# Side-chain replacements in a nanobody against mitochondrial aspartate aminotransferase

The surface that the nanobody covers on its target, mitochondrial aspartate aminotransferase, consists of short strands and neighboring loops, where nonpolar side chains lie beside charged ones and exposed backbone. Every structure and outcome described here is computed, and none is measured.

Target sequence: MADRIISMRQSLVQLLAKEGSQRDWSHIVNQIGMFCFSGLTPEQVDRLTQDYSIYLTRDGRISIAGLSSSNVHHLAHAMHQVTK

Starting nanobody: QVQLQESGGGLVQAGGSLRLSCAASGSKFPMLEMGWYRQAPGKQRELVAHSDKYGYTNYADSVKGRFTISRDNAKNTVYLQMNSLKPEDTAVYYCNALQEPRPLHIEEYWGQGTQVTVSS

Predicted structure:
């Protein structure tokens, strides 16, 4: 269980870099637990919901437990699009 | 529709203790995280403590060692034991809960708040 969560955090950061993101996302791998602060603004969180059907908490926390190989690429793409 | 009901607030002298409870009702999904935030007049709402369903906890630095969060997952209830209370702990305490009905679809719920007043 913990190994999968660590792996998903790493995959998300690697995929953000692959999308072309220039931002520092290292905080994603430095957190622990089921949720991760993304650093997104409320407006960016709204765009994730409206344009990509991705629902974070209002303060921008991502459910790492909800990540899988089937959705992590979608999340990385969406996060790059709302932050570029 | 999920409802959160807080109880246990009140007036207490500095150095005293209170125990807050928050029960969730109307839930169709497990609560991934439950916790407590507080807001003093004229200040921003701040995290006090939260606990996920696996027992991982997080506390604000200002309450570490004095407050303890615990959960009863079978009852969808979270507790906050507040010891060694200070006047600075005076605030409205809000229960918070998170569900994820679908992957990456977080739903967040808040209680109405319970007043905690610590007199010197």
């Amino acid at each position: 269980m913990a190994d999968r969560i660590i792996s998903m955090r790493q995959s998300l950061v690697q995929l953000l870099a692959k999308e072309g993101s220039q931002r520092d996302w290292s905080h994603i791998v430095n957190q622990i637990g089921m949720f991760c602060f993304s650093g997104l603004t409320p407006e960016q969180v709204d765009r994730l919901t409206q344009d990509y059907s991705i629902y974070l908490t209002r303060d921008g926390r991502i459910s790492i437990a909800g990540l899988s190989s089937s959705n992590v690429h979608h999340l990385a793409h969406a996060m790059h699009q709302v932050t570029k | 529709q999920v409802q959160l009901q807080e109880s246990g607030g009140g007036l207490v002298q500095a150095g005293g203790s209170l125990r807050l409870s928050c029960a969730a009702s109307g839930s169709k999904f497990p609560m991934l995280e439950m916790g407590w935030y507080r807001q003093a007049p004229g200040k921003q709402r701040e995290l006090v403590a939260h606990s996920d369903k696996y027992g991982y906890t997080n506390y604000a630095d200002s309450v570490k060692g004095r407050f303890t969060i615990s959960r009863d997952n079978a009852k969808n209830t979270v507790y906050l034991q507040m010891n060694s209370l200070k006047p600075e702990d005076t605030a409205v305490y809000y229960c918070n809960a998170l569900q994820e009905p679908r992957p990456l679809h977080i739903e967040e719920y808040w209680g109405q708040g319970t007043q905690v007043t610590v007199s010197s």

Numbering is sequential along each chain rather than by an antibody scheme, and residues belong to the nanobody unless assigned to the target. Each step is compared with the working design, the best one so far.

## Step 1: H50Y/I106F

H50 in CDR2 grazes target R61, while I106 in CDR3 rests against target F35, Y55, L56, T57 and S63. The variant is expected to be a much weaker binder and is set aside. No reliable pose emerges, perhaps because one or both larger rings cannot be accommodated.

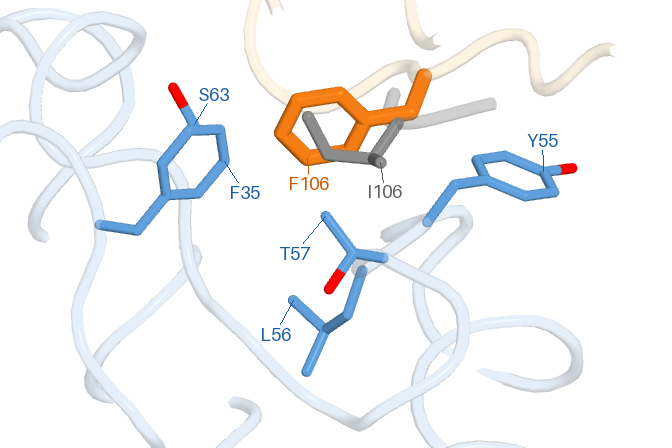
I106F beside target F35, Y55, L56, T57 and S63, with the old side chain gray, the new one orange and target residues blue. In every panel, a dashed line is a polar contact in that particular model; the text counts only contacts that most of the models share.

## Step 2: L32K/Y56V

L32 in CDR1 lies against target M34 and F35, and Y56 in CDR2 against target I32 and G33. The pair is computed to be favorable and enters the working design. Both new side chains keep these partners, lysine presumably through its hydrocarbon stem. Elsewhere, Y37 and N96 gain hydrogen bonds to target R61 and L47 meets target F37, which may explain the improvement.

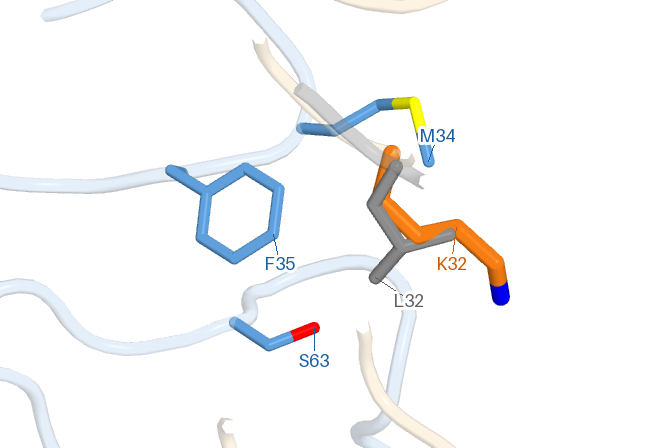
L32K with target M34, F35 and S63.

## Step 3: L98I

L98 in CDR3 contacts target F35, T57 and R61. Its isomer is computed to be strongly unfavorable, so leucine stays. Isoleucine retains target F35 and T57 but loses R61, and L47 leaves target F37. Branching next to the backbone probably suits this site poorly.

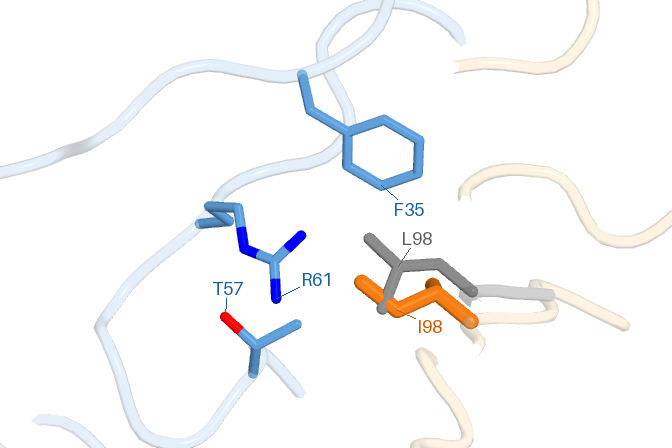
L98I with target F35, T57 and R61.

## Step 4: K32V/E100Q

K32 touches target M34 and F35, and E100 in CDR3 hydrogen-bonds to target S63. A weaker binder is expected, and neither replacement is kept. Both positions preserve their contacts, while L104 trades target L67 for I54. Two charges are removed, but the contacts offer no clear explanation.

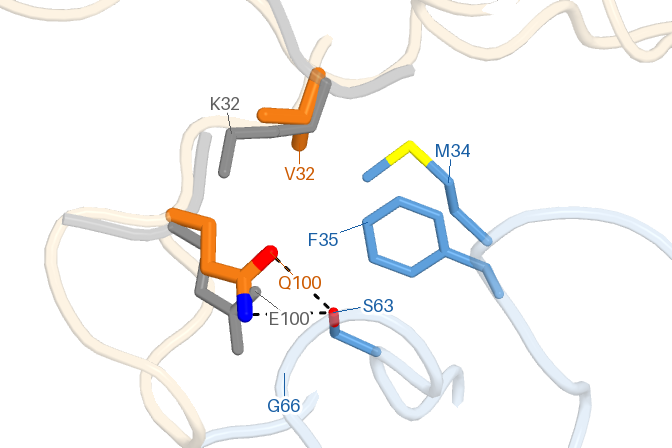
K32V/E100Q with target M34, F35, S63 and G66.

## Step 5: K32H/E33V

Next to K32 and its contacts with target M34 and F35, E33 lies on target F35 and forms a salt bridge with target R61. Replacing both is computed to be highly unfavorable. H32 keeps only target M34, and V33 only target F35. The missing salt bridge is a plausible cause, although its share is not isolated.

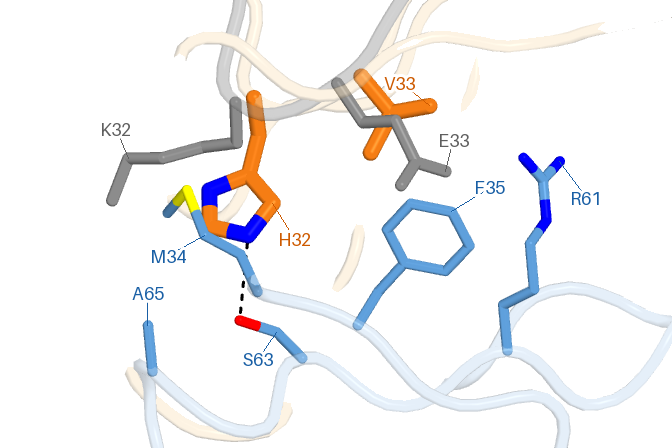
K32H/E33V with target M34, F35, R61, S63 and A65.

## Step 6: Y54F/N96Y

Y54 in CDR2 rests on target M34, and N96 in CDR3 hydrogen-bonds to target R61. This design is expected to be a far weaker binder and is dropped. The pose shifts: F54 has no lasting contact, Y96 only brushes target T57 and R61, and Y37 loses its bond to that arginine. A bulky ring at 96 may disrupt this polar cluster.

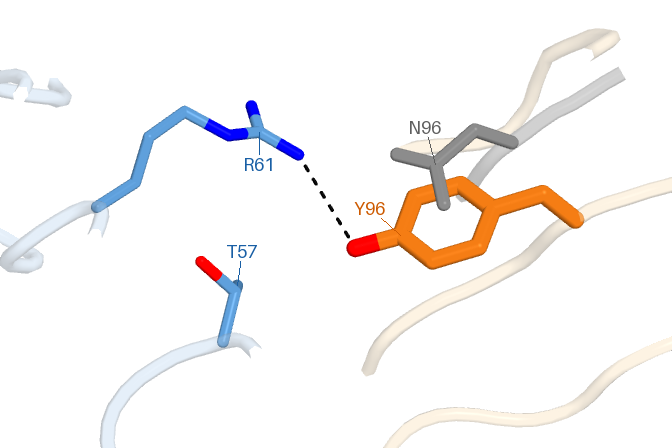
N96Y with target T57 and R61.

## Step 7: V56I/N58K

V56 covers target I32 and G33, whereas N58, also in CDR2, has no persistent partner. The pair is computed to be roughly neutral, leaving the working design unchanged. I56 keeps the same neighbors and K58 reaches target F37, an added contact that brings no evident net benefit.

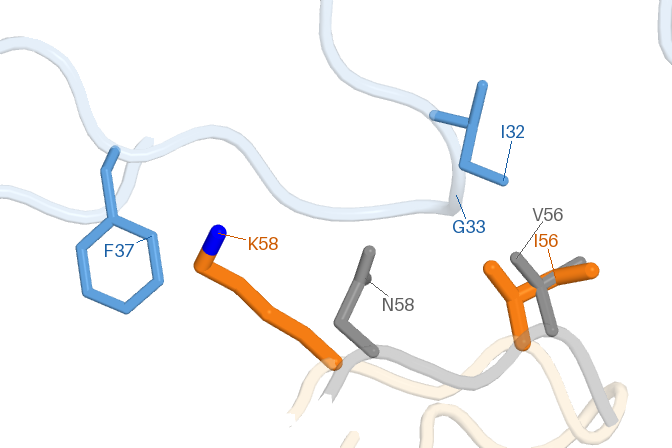
V56I/N58K with target I32, G33 and F37.

## Step 8: Y54A/I106V

Y54 contacts target M34; I106 contacts target F35, L56, T57, I62 and S63 and bonds backbone to backbone with target Y55. The variant is expected to be a stronger binder and becomes the working design. A54 scarcely reaches target M34, while V106 keeps the backbone bond and sits against target F35, Y55 and L56. Less bulk may let either loop settle more comfortably.

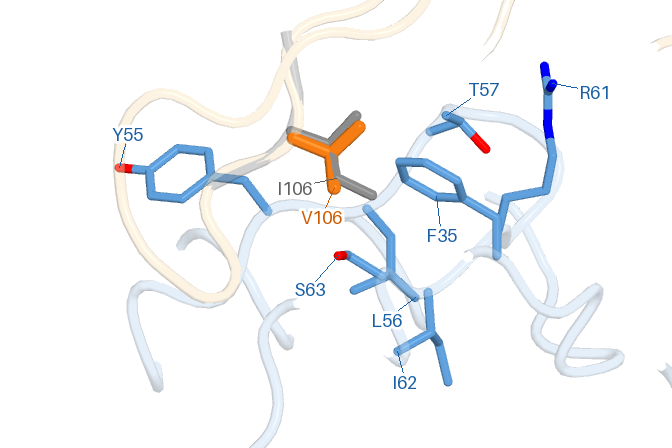
I106V with target F35, Y55, L56, T57, R61, I62 and S63.

## Step 9: D52L/L104A

D52 in CDR2 touches target M34 and hydrogen-bonds to its backbone. L104 in CDR3 lies against target L67 and N71 and shares a backbone bond with target Y55. The combination is computed to be severely unfavorable and is discarded. No dependable pose is found; leucine cannot make aspartate's side-chain bond and alanine offers little nonpolar surface, so either could be responsible.

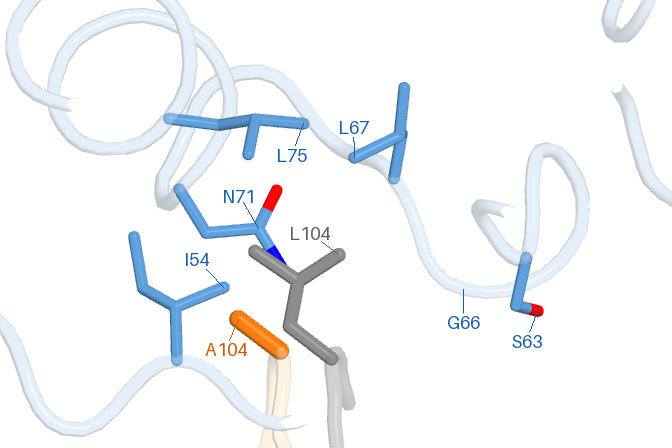
L104A with target I54, S63, G66, L67, N71 and L75.

## Step 10: M31L/V106I

M31 in CDR1 has no stable contact, and V106 meets target F35, Y55 and L56. The result is expected to be a weaker binder, so both residues stay. L31 also lacks a partner, while I106 gains target I62 and S63 but keeps only its backbone bond with Y55. Together with step 8, this suggests a preference for valine, though neither step changes 106 alone.

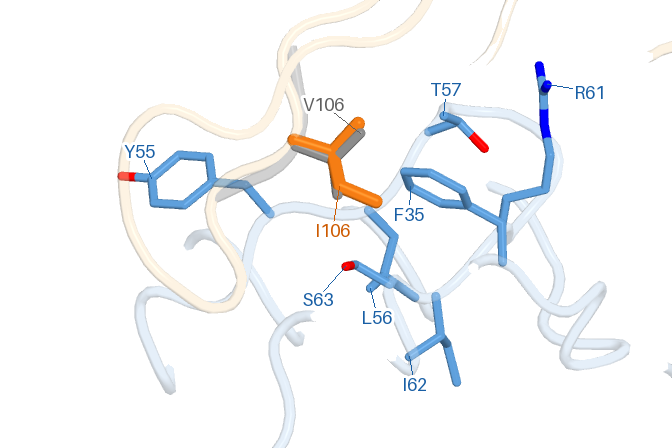
V106I with target F35, Y55, L56, T57, R61, I62 and S63.

## Step 11: H50R

H50 now rests against target F37. Arginine here is computed to be favorable and is carried forward. R50 keeps that contact and adds a hydrogen bond to the backbone of target F35, while Y37 also comes to lie on target F37. The longer side chain probably helps by placing a donor within reach of the strand.

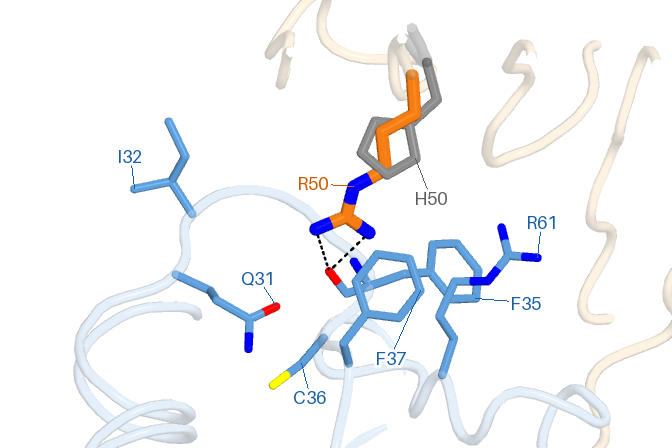
H50R with target Q31, I32, F35, C36, F37 and R61.

## Step 12: L98N/L104S

L98 lies on target F35, T57 and R61, and L104 on target L67 and N71. With both replaced, a much weaker binder is expected, and the leucines are retained. The variant has no trustworthy pose, plausibly because small polar groups substitute poorly for two nonpolar anchors.

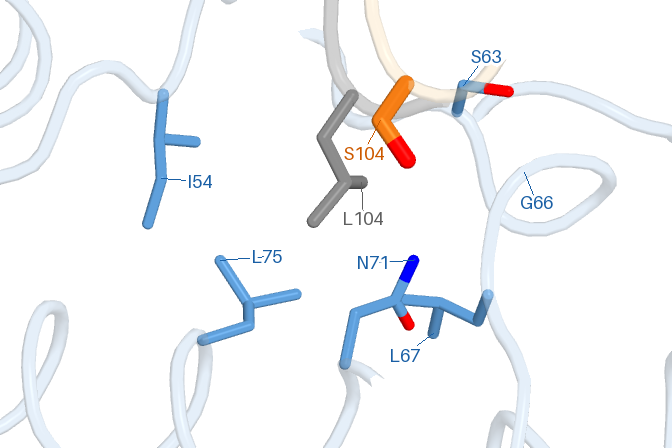
L104S, laid onto the working design's pose, with target I54, S63, G66, L67, N71 and L75.

## Step 13: E33Q/L98N

E33 and L98 both touch target F35 and R61, the glutamate forming a salt bridge with the latter. The two amides are computed to be strongly unfavorable and are rejected. Again no pose is convincing. Lost charge pairing, lost nonpolar packing or both could account for this.

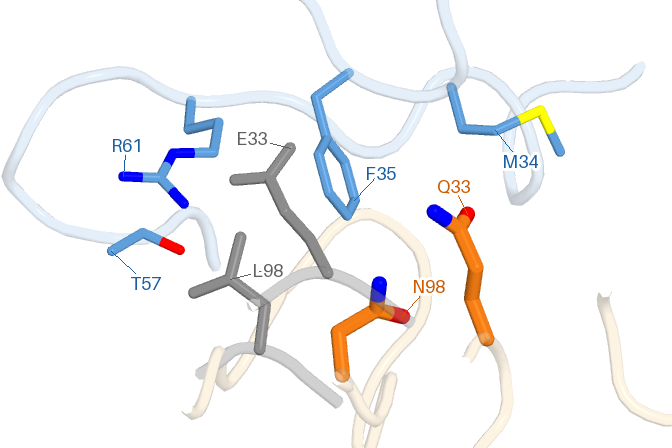
E33Q/L98N with target M34, F35, T57 and R61.

## Step 14: L98I/V106A

L98 contacts target F35, T57 and R61, and V106 target F35, Y55 and L56. This variant is expected to be a far weaker binder and is not adopted. I98 again misses target R61, A106 keeps only target L56 and the backbone bond, and R50 loses its hydrogen bond and lies near the like-charged target R61. Since L98I alone carries a large penalty, the cost of alanine is unknown.

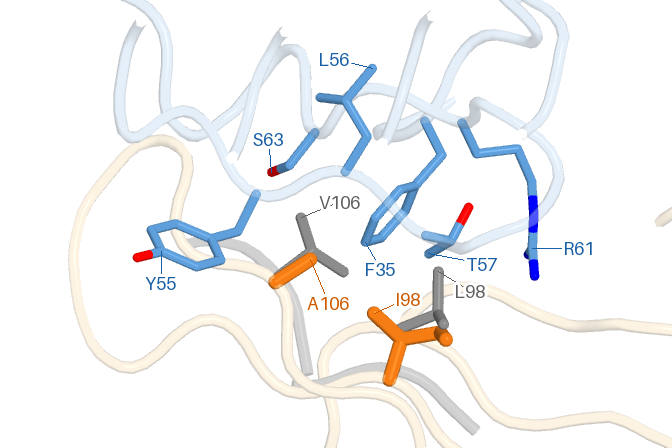
L98I/V106A with target F35, Y55, L56, T57, R61 and S63.

## Step 15: V56Y/E100Q

V56 sits on target I32 and G33, and E100 bonds to target S63. The computed effect is unfavorable, and the working design stands. Both positions keep their partners, but L104 loses target L67 and E108 its bond to the backbone of target R58. E100Q and the L67 loss also coincide in step 4, hinting that glutamate helps position CDR3.

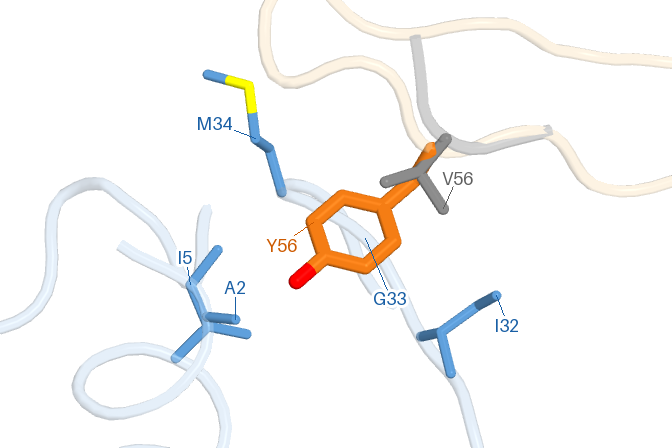
V56Y with target A2, I5, I32, G33 and M34.

## Step 16: L98A

L98 spans target F35, T57 and R61. Shortening it is expected to give a weaker binder, so leucine remains. A98 reaches only target F35, and Y37 leaves target F37. The penalty is smaller than for isoleucine, suggesting that an ill-fitting shape costs more here than a gap.

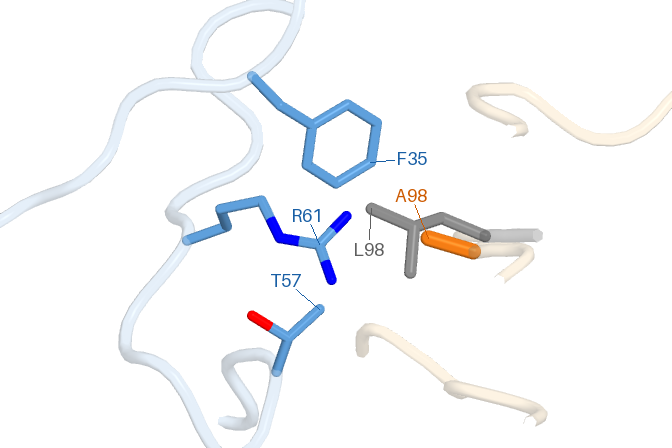
L98A with target F35, T57 and R61.

## The resulting design and the target's preferences

The best design carries L32K/H50R/Y54A/Y56V/I106V. It has a confidently modelled interface and is expected to be a much stronger binder than the starting nanobody.

Final nanobody: QVQLQESGGGLVQAGGSLRLSCAASGSKFPMKEMGWYRQAPGKQRELVARSDKAGVTNYADSVKGRFTISRDNAKNTVYLQMNSLKPEDTAVYYCNALQEPRPLHVEEYWGQGTQVTVSS

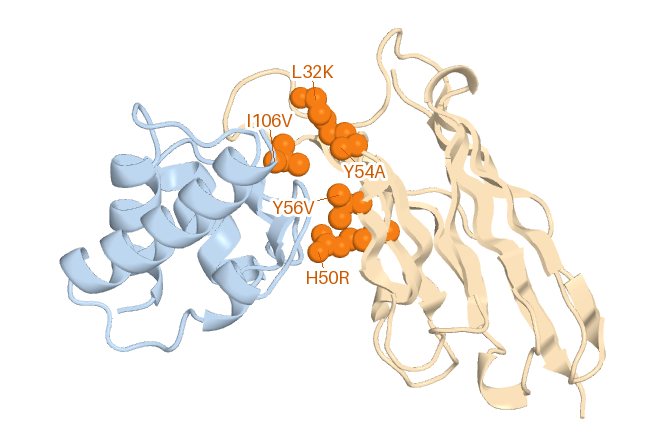
The whole final complex, with the target pale blue, the nanobody pale orange and side chains that differ from the start as orange spheres.

The predictions favor a binder that surrounds target F35 and R61. Single replacements give the firmest guidance: leucine at 98 to span both, and arginine at 50 to reach the target F35 backbone while lying on target F37. Around target R61, the favored design places an acid at 33 and hydrogen-bond partners at 37 and 96.

Paired replacements point more tentatively to aspartate at 52 for the target M34 backbone, glutamate at 100 for target S63, and leucine at 104 with valine at 106, whose backbones bond to target Y55. Lysine at 32, alanine at 54 and a compact aliphatic residue at 56 accompany the better designs. The predictions disfavor isoleucine or alanine at 98, as well as combinations that remove the charge at 33, shrink 104, or put large rings at 50, 96 or 106.